# Nanobody mutations against a phage tail assembly protein

The target is a phage tail assembly protein from Gammaproteobacteria.

Target sequence: MKKTSVTIKLEYPIEYGEETISEIVLKRPKGKHLRKLPAEMDMDDILLFAGELSDLTPAQIDELDAADITKIQEKISGFLERGQKTGKKPKG

Starting nanobody, numbered sequentially like the target: QVQLVESGGGSVQAGGSLRLSCAASGQTSSTLAMGWFRQAPGKEREGVAALKVSDGKPYYADSVKGRFTVSLDNAKNTVYLQMNSLKPEDTALYYCAAVNLNLKNPLSSLLYSYWGQGTQVTVSA

Modelled complex:
Amino acid sequence: MKKTSVTIKLEYPIEYGEETISEIVLKRPKGKHLRKLPAEMDMDDILLFAGELSDLTPAQIDELDAADITKIQEKISGFLERGQKTGKKPKG
Amino acid sequence: QVQLVESGGGSVQAGGSLRLSCAASGQTSSTLAMGWFRQAPGKEREGVAALKVSDGKPYYADSVKGRFTVSLDNAKNTVYLQMNSLKPEDTALYYCAAVNLNLKNPLSSLLYSYWGQGTQVTVSA
């Protein structure tokens, strides 16, 4: 069986309450996650999707350093990667 | 991994034209947006022109509308920036960027993942 999640070690661990979080586990997205995904994305959409794929609360997501958000965005981009066709998509 | 190489920069007098090229290589089949960004000394990097790969729709900063044209050659994986009616204010280091996300605002540098080294454009009065 292939891995069902990826782990991202945080460059800047976050402290929330008395806990220190030094890594994030992102589940590979499934159909249920993809149904909620908007066609066009901004940073709010990336952070919301990261919350859907992890066990972090919105408040914990809000504490992430920008450098770590970049790592997360790169993994999410990889999960969503689609082959680019050399022609235009057929109408339909 | 996508690699971007800019070319076509140089010096030109005000009113002149330059054409920048950005050749993309590597795993380019997943690229969904490409764009041109610039940074003048002492200023923040700003979006200049960008497009979405799926439909080729261009996006321009207000300061360059009517003067600059962005285009994409899918066969060569190369994005171009035609710069006409250049002004001294256009002097900057010009960067090509790409990302594997469908962006709401392709002129925002925030989510772009792949960047070139930049090519200098200098416009003298």

All structures here are modeled, so read every effect on binding as a prediction, not a measurement.

## Across the three CDR loops

Design 1 gives the nanobody tyrosine in place of both Lys52 in CDR2 and Lys104 in CDR3. Predicted affinity is lower than for the reference, the best design so far, which here is the starting nanobody. Two positive charges give way to aromatic rings, but neither molecule has a reliable placement on the target, so contacts cannot explain the drop.

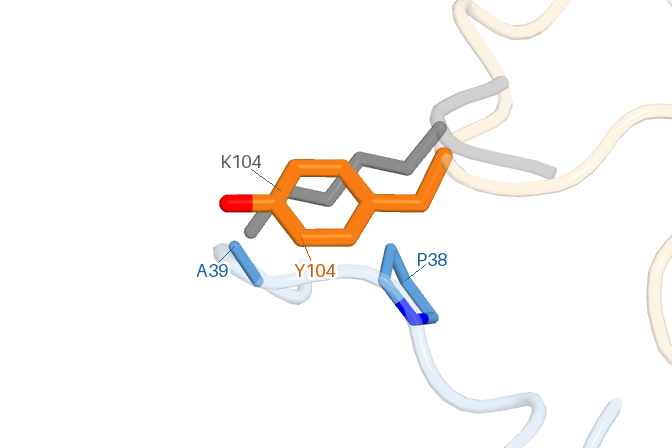
Tyrosine in place of Lys104 near target Pro38 and Ala39, with the old binder laid onto the new pose (old side chain gray, new orange, target blue). Only one of the repeated predictions is pictured each time, with dashes for its possible hydrogen bonds; the description keeps to bonds found in a majority of the models.

Design 2 changes CDR1, with phenylalanine in place of Ser29, arginine in place of Ser30 and aspartate in place of Ala33. Predicted affinity is about the same. Despite the added bulk and charges, the binding position remains uncertain, and the reference stands.

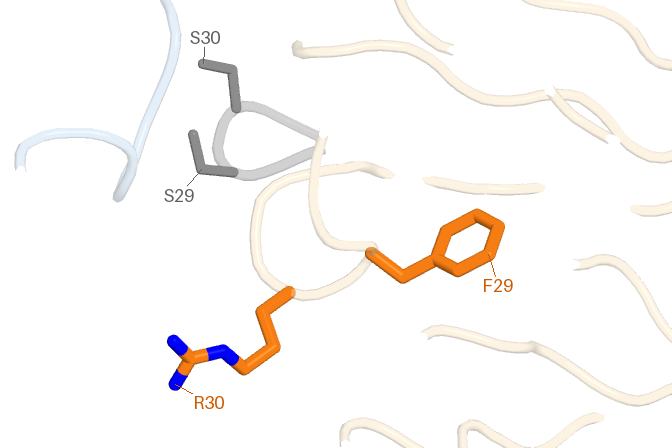
Arginine in place of Ser30 and phenylalanine in place of Ser29, with the old binder laid onto the new pose and no target residue close enough to draw.

Design 3 puts threonine in place of Ser29 and isoleucine in place of Leu110 in CDR3. The pair is expected to make little difference. Both mutations preserve the chemistry of the side chain, and the nanobody still lacks a well-defined position. Neither is kept.

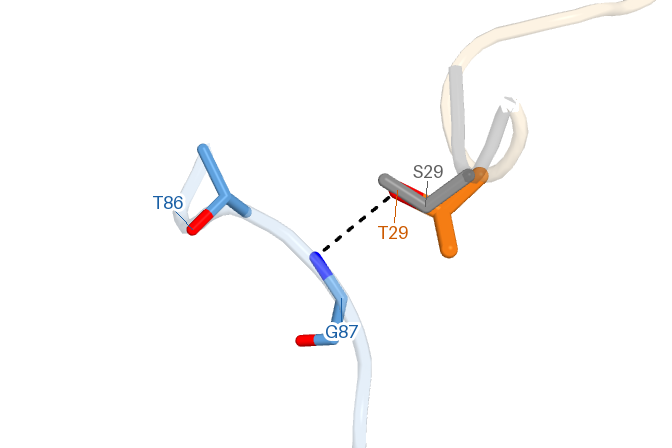
Threonine in place of Ser29 near target Thr86 and Gly87, with the old binder laid onto the new pose.

## CDR3 and the target surface

Design 4 has phenylalanine in place of Ser29 and, in CDR3, leucine in place of Asn102, proline in place of Leu111 and isoleucine in place of Ser113. This set is expected to help, and it becomes the reference.

A credible complex now emerges. Leu102 packs against the target's loop at Glu40 and forms a backbone-to-backbone hydrogen bond with target Met41. Pro111 hydrogen-bonds through its backbone to target Gln73, Ile113 rests on the target helix at Gln73 and Glu74, and Phe29 only grazes target Glu81 and Gln84. Nonpolar side chains can cover the carbon stems of polar residues, and proline may stiffen CDR3, though no single mutation can take the credit.

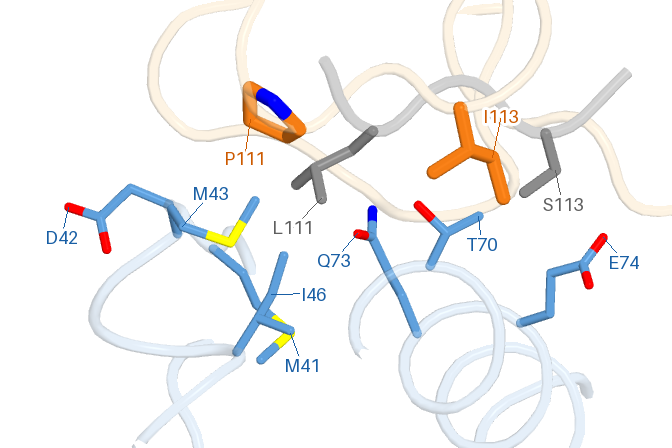
Proline in place of Leu111 and isoleucine in place of Ser113, near target Met43, Ile46, Thr70, Gln73 and Glu74.

Design 5 tries aspartate in place of Asn100 and phenylalanine in place of Pro111. Predicted affinity falls sharply. In the reference, Asn100 brushes target Ser77 and Pro111 bonds to target Gln73; now the binding position is uncertain again. A negative charge may be unwelcome beside this acidic helix, or the loop may need proline's constraint.

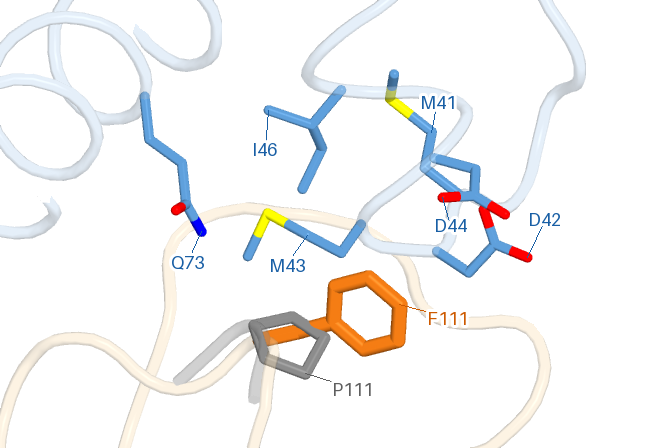
Phenylalanine in place of Pro111, laid onto the earlier pose near target Met43, Ile46 and Gln73.

Design 6 carries histidine in place of Leu101, valine in place of Leu102, methionine in place of Leu110 and serine in place of Pro111. These are expected to hurt badly. The old residues touch the target at Ile46, Glu40 and Met41, Met43, and Gln73, respectively, and the new ones yield no dependable complex. Polar histidine plausibly suits target Ile46 less well than leucine does, but the effects cannot be separated.

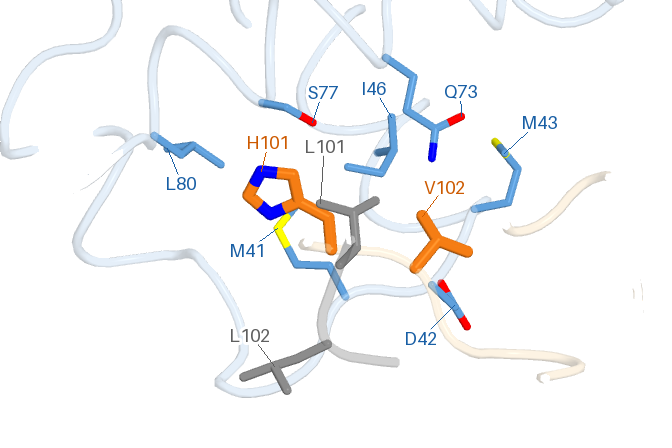
Histidine in place of Leu101 and valine in place of Leu102, near target Met41, Ile46, Gln73 and Ser77.

With arginine in place of Leu103 and phenylalanine in place of Leu110, design 7 has much lower predicted affinity. Leu103 only skims target Glu40 and Met41, and Leu110 skims target Met43, yet the mutant has no settled placement. Such light contacts do not explain the loss, and design 4 remains the reference.

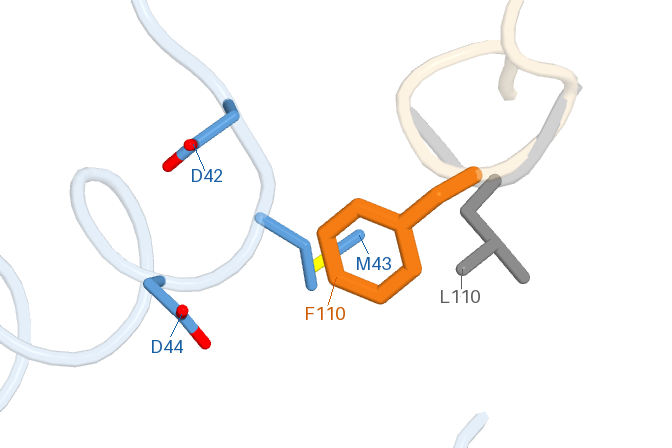
Phenylalanine in place of Leu110, laid onto the earlier pose near target Asp42, Met43 and Asp44.

## CDR1 and the target helix around Ser77

Design 8 introduces arginine in place of both Ser30 and Lys52, and leucine in place of Asn100. Predicted affinity is higher, making this the new reference.

Where Ser30 just reached target Glu81, the long, positive Arg30 forms a salt bridge with it and a hydrogen bond to target Ser77. Arg52 retains lysine's salt bridge to target Glu40. Leu100 turns a glancing contact with target Ser77 into packing and a backbone hydrogen bond. The nanobody also shifts, so Leu110 settles on target Met43 while Ile113 leaves target Glu74. Arg30 brought no evident gain in design 2, which suggests that any benefit depends on its surroundings.

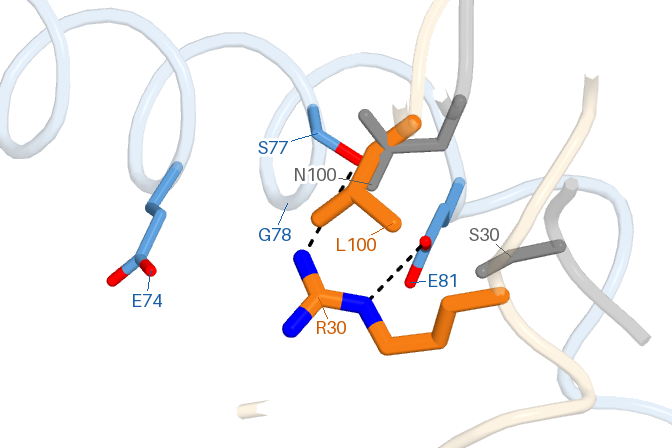
Arginine in place of Ser30 and leucine in place of Asn100, near target Glu74, Ser77, Gly78 and Glu81.

Design 9 puts serine in place of Arg30 and asparagine in place of both Leu102 and Ile113. Predicted affinity is far lower, and the complex is no longer well defined. Serine cannot supply the salt bridge to target Glu81, and the asparagines replace nonpolar packing on target Glu40, Thr70 and Gln73. Both ends of the interface are probably weakened at once.

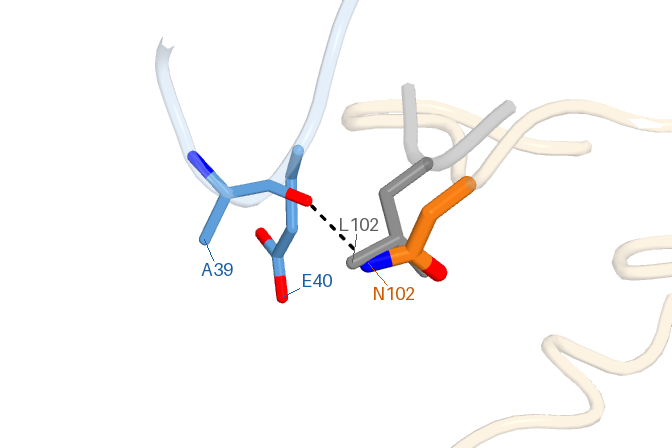
Asparagine in place of Leu102, near target Ala39 and Glu40.

Design 10 has threonine in place of Gly26, leucine in place of Arg30, glycine in place of Leu103 and proline in place of Leu110. A large loss of affinity is predicted, with no reliable placement. Gly26 has no steady contact to lose, but leucine cannot reproduce Arg30's bonds to target Ser77 and Glu81. Glycine and proline may also reshape CDR3 near target Met41 and Met43. Design 8 stays the reference.

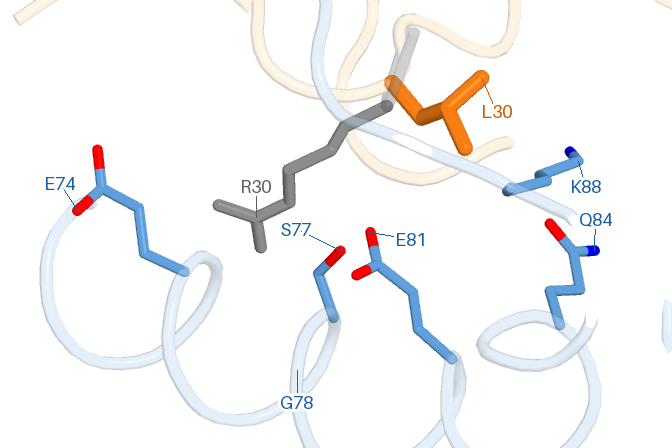
Leucine in place of Arg30, laid onto the earlier pose near target Glu74, Ser77 and Glu81.

## The CDR3 edge beside target Met43

Design 11 uses threonine in place of Leu103 and asparagine in place of Leu110. The pair is expected to hurt considerably. Leu103's light touch on target Glu40 and Met41 and Leu110's packing on target Met43 give way to an uncertain complex. Designs 7 and 10 also changed both positions, so these designs cannot show which matters more.

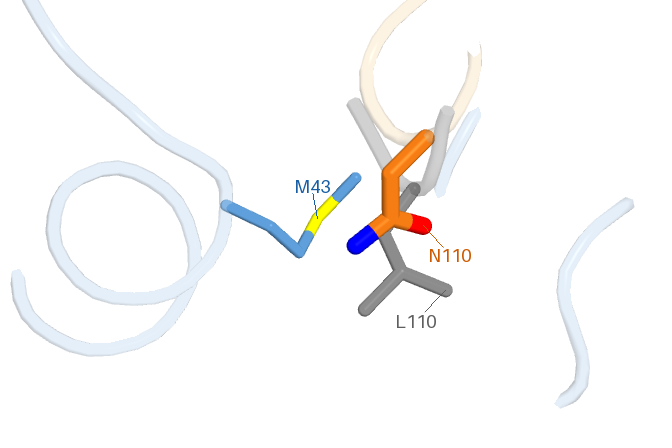
Asparagine in place of Leu110, beside target Met43.

Design 12 places lysine in place of Leu32 in CDR1 and arginine in place of Leu110. Predicted affinity rises, and both mutations enter the reference. Neither residue at position 32 makes a steady contact, and Arg110 only brushes the target's Met43, where leucine packed, so direct contacts do not explain the gain. Added positive charge may suit this acidic surface. Position 110 evidently need not be leucine, which casts suspicion on the loss of Leu103 in the earlier designs.

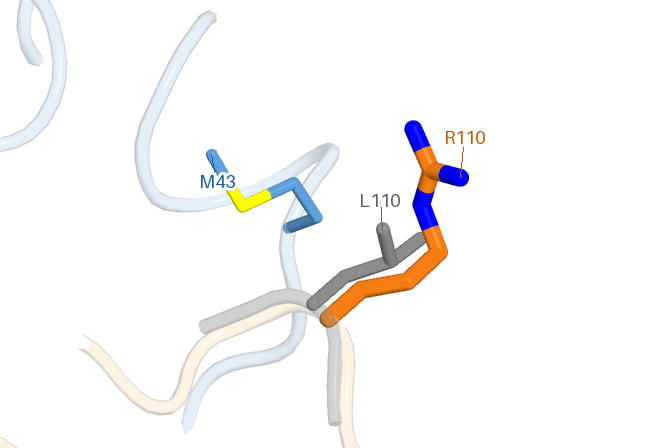
Arginine in place of Leu110, beside target Met43.

## CDR3 between the target's loop and helix

Design 13 has tryptophan in place of Leu101, phenylalanine in place of Leu102 and proline in place of Leu103. Predicted affinity drops steeply, and the placement becomes unreliable. In the reference, Leu101 nestles against target Met41, Ile46 and Ser77, while Leu102 pairs its backbone with target Met41. Large rings may crowd this spot, and proline may bend the stretch that pairs.

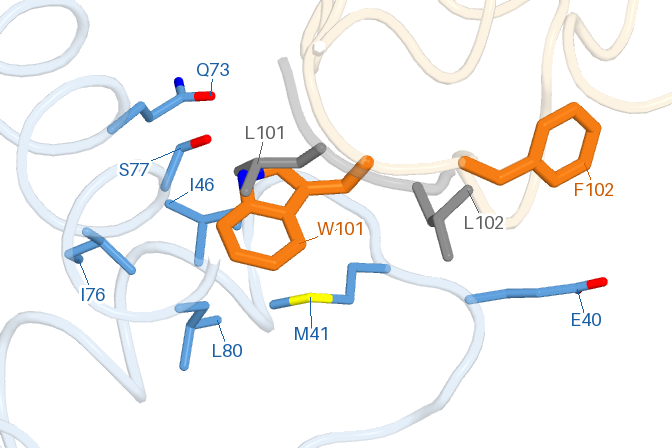
Tryptophan in place of Leu101 and phenylalanine in place of Leu102, near target Glu40, Met41, Ile46 and Ser77.

Design 14 tries isoleucine in place of Val99 and aspartate in place of Tyr114. These are expected to hurt a great deal. Position 99 grazes target Gln73 either way. Tyr114, however, packs on and hydrogen-bonds to target Glu74, whereas aspartate makes no steady contact and would be expected to repel it. Arg30 also loses its hydrogen bonds to target Ser77 and the Glu74 backbone.

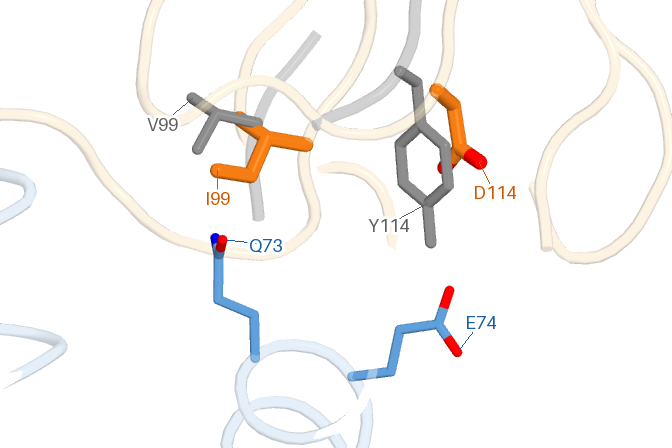
Aspartate in place of Tyr114 and isoleucine in place of Val99, near target Gln73 and Glu74.

In design 15, with tyrosine in place of Phe29 and tryptophan in place of Leu100, predicted affinity is much lower. Position 29 trades packing on target Lys89 for a faint touch on target Glu81 and Gln84. Trp100 reaches further than leucine, covering target Gln73, Ile76, Ser77 and Leu80 and bonding to the Gln73 backbone. But Arg30 and Tyr114 lose hydrogen bonds to target Glu74, and Leu101 leaves target Ser77. A large ring may win contacts at its neighbors' expense.

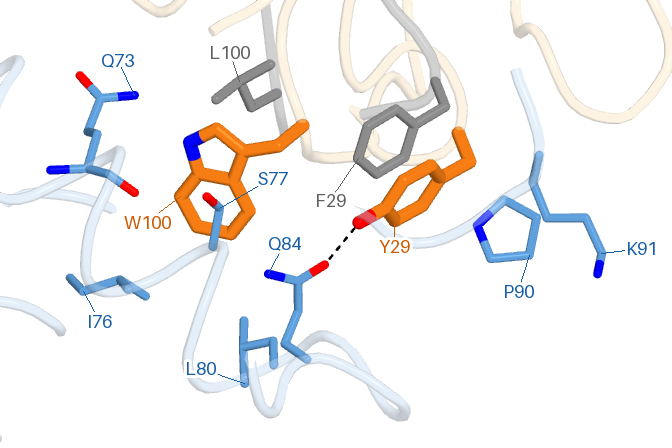
Tryptophan in place of Leu100 and tyrosine in place of Phe29, near target Gln73, Ile76, Ser77, Leu80 and Gln84.

Design 16 puts tryptophan in place of Leu102 and valine in place of Pro111. Predicted affinity is far lower. Trp102 keeps leucine's contacts with target Glu40 and Met41. Val111 packs on target Asp42, Met43 and Ile46 and bonds to target Gln73 through its backbone, where proline touches only lightly in this reference. The salt bridge to target Glu81 passes from Arg30 to Lys32. These contacts offer no clear explanation, although losing proline's rigidity would also fit designs 5 and 6.

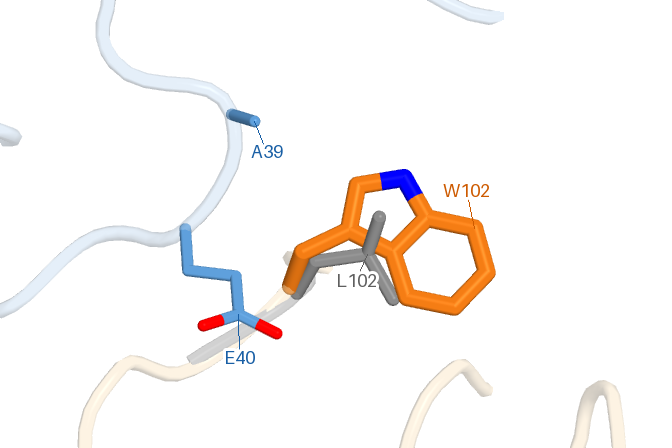
Tryptophan in place of Leu102, near target Ala39 and Glu40.

Design 17 combines lysine in place of Arg30, leucine in place of Arg52, phenylalanine in place of Leu100 and tyrosine in place of Leu102. The combination is expected to hurt severely. Lys30 rests on target Glu81 without arginine's salt bridge or hydrogen bonds, and Leu52 gives up the salt bridge to target Glu40. Phe100 keeps target Ser77 but loses target Glu74, which Ile113 picks up, while Tyr102 preserves leucine's contacts. The missing charge pairs are a likely cause. Design 12 remains the reference.

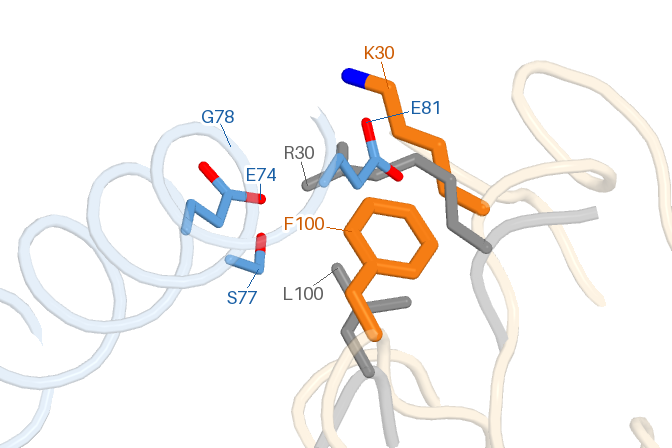
Lysine in place of Arg30 and phenylalanine in place of Leu100, near target Glu74, Ser77 and Glu81.

## CDR1 beside the interface

Design 18 has isoleucine in place of Thr31 and aspartate in place of Ala33. Predicted affinity is higher, and both mutations are kept. Neither position contacts the target steadily, before or after. Elsewhere, Ile113 gains packing on target Glu74 and Arg30 loses its hydrogen bond to that residue's backbone. The effect may come through loop shape, but the contacts leave it unexplained.

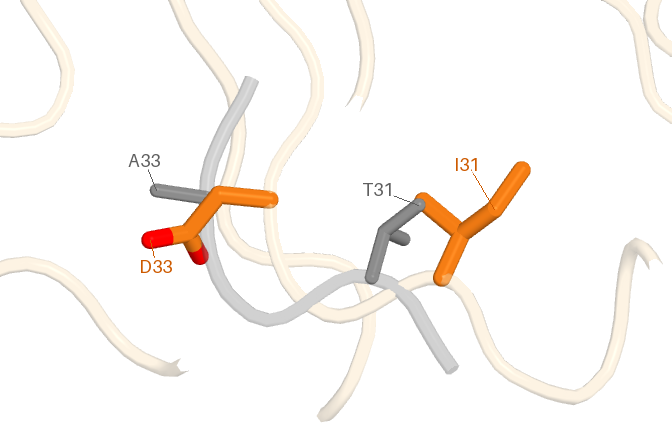
Isoleucine in place of Thr31 and aspartate in place of Ala33, with no target residue close enough to draw.

## What this target wants from a binder

Design 18 is the best overall. Its predicted affinity is far higher than the starting nanobody's, and its interface is modeled with moderate confidence.

Final sequence: QVQLVESGGGSVQAGGSLRLSCAASGQTFRIKDMGWFRQAPGKEREGVAALRVSDGKPYYADSVKGRFTVSLDNAKNTVYLQMNSLKPEDTALYYCAAVLLLLKNPLSSRPYIYWGQGTQVTVSA

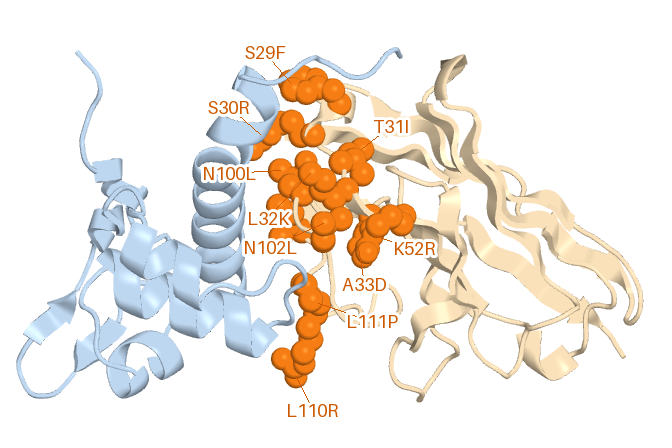
The whole final complex, with the target pale blue, the nanobody pale orange and side chains that differ from the start as orange spheres.

The predictions favor medium-sized nonpolar side chains in CDR3. Leu100 lies on target Ser77, Leu101 on target Met41, Ile46, Gln73 and Ser77, and Leu102 on target Glu40, with its backbone bonded to target Met41. Pro111 and Ile113 cover target Met43 and the helix from Thr70 to Glu74.

Around this core, they favor positive charges and hydrogen-bond donors facing the target's acidic residues. Arg30 pairs with target Glu74 and Glu81, Arg52 with target Glu40, and Lys104 with target Asp42 and Asp45, while also bonding to the Met41 backbone. Tyr114 hydrogen-bonds to target Glu74. At the edge, Lys32 bonds to target Gln84 and Phe29 packs on target Lys85.

The predictions disfavor aromatic rings at nanobody positions 100 to 102, aspartate at 100 or 114, removal of the positive charge at 30 or 52, and replacement of Leu103 or Pro111. Every design changes several residues together, so these preferences are inferences from combinations.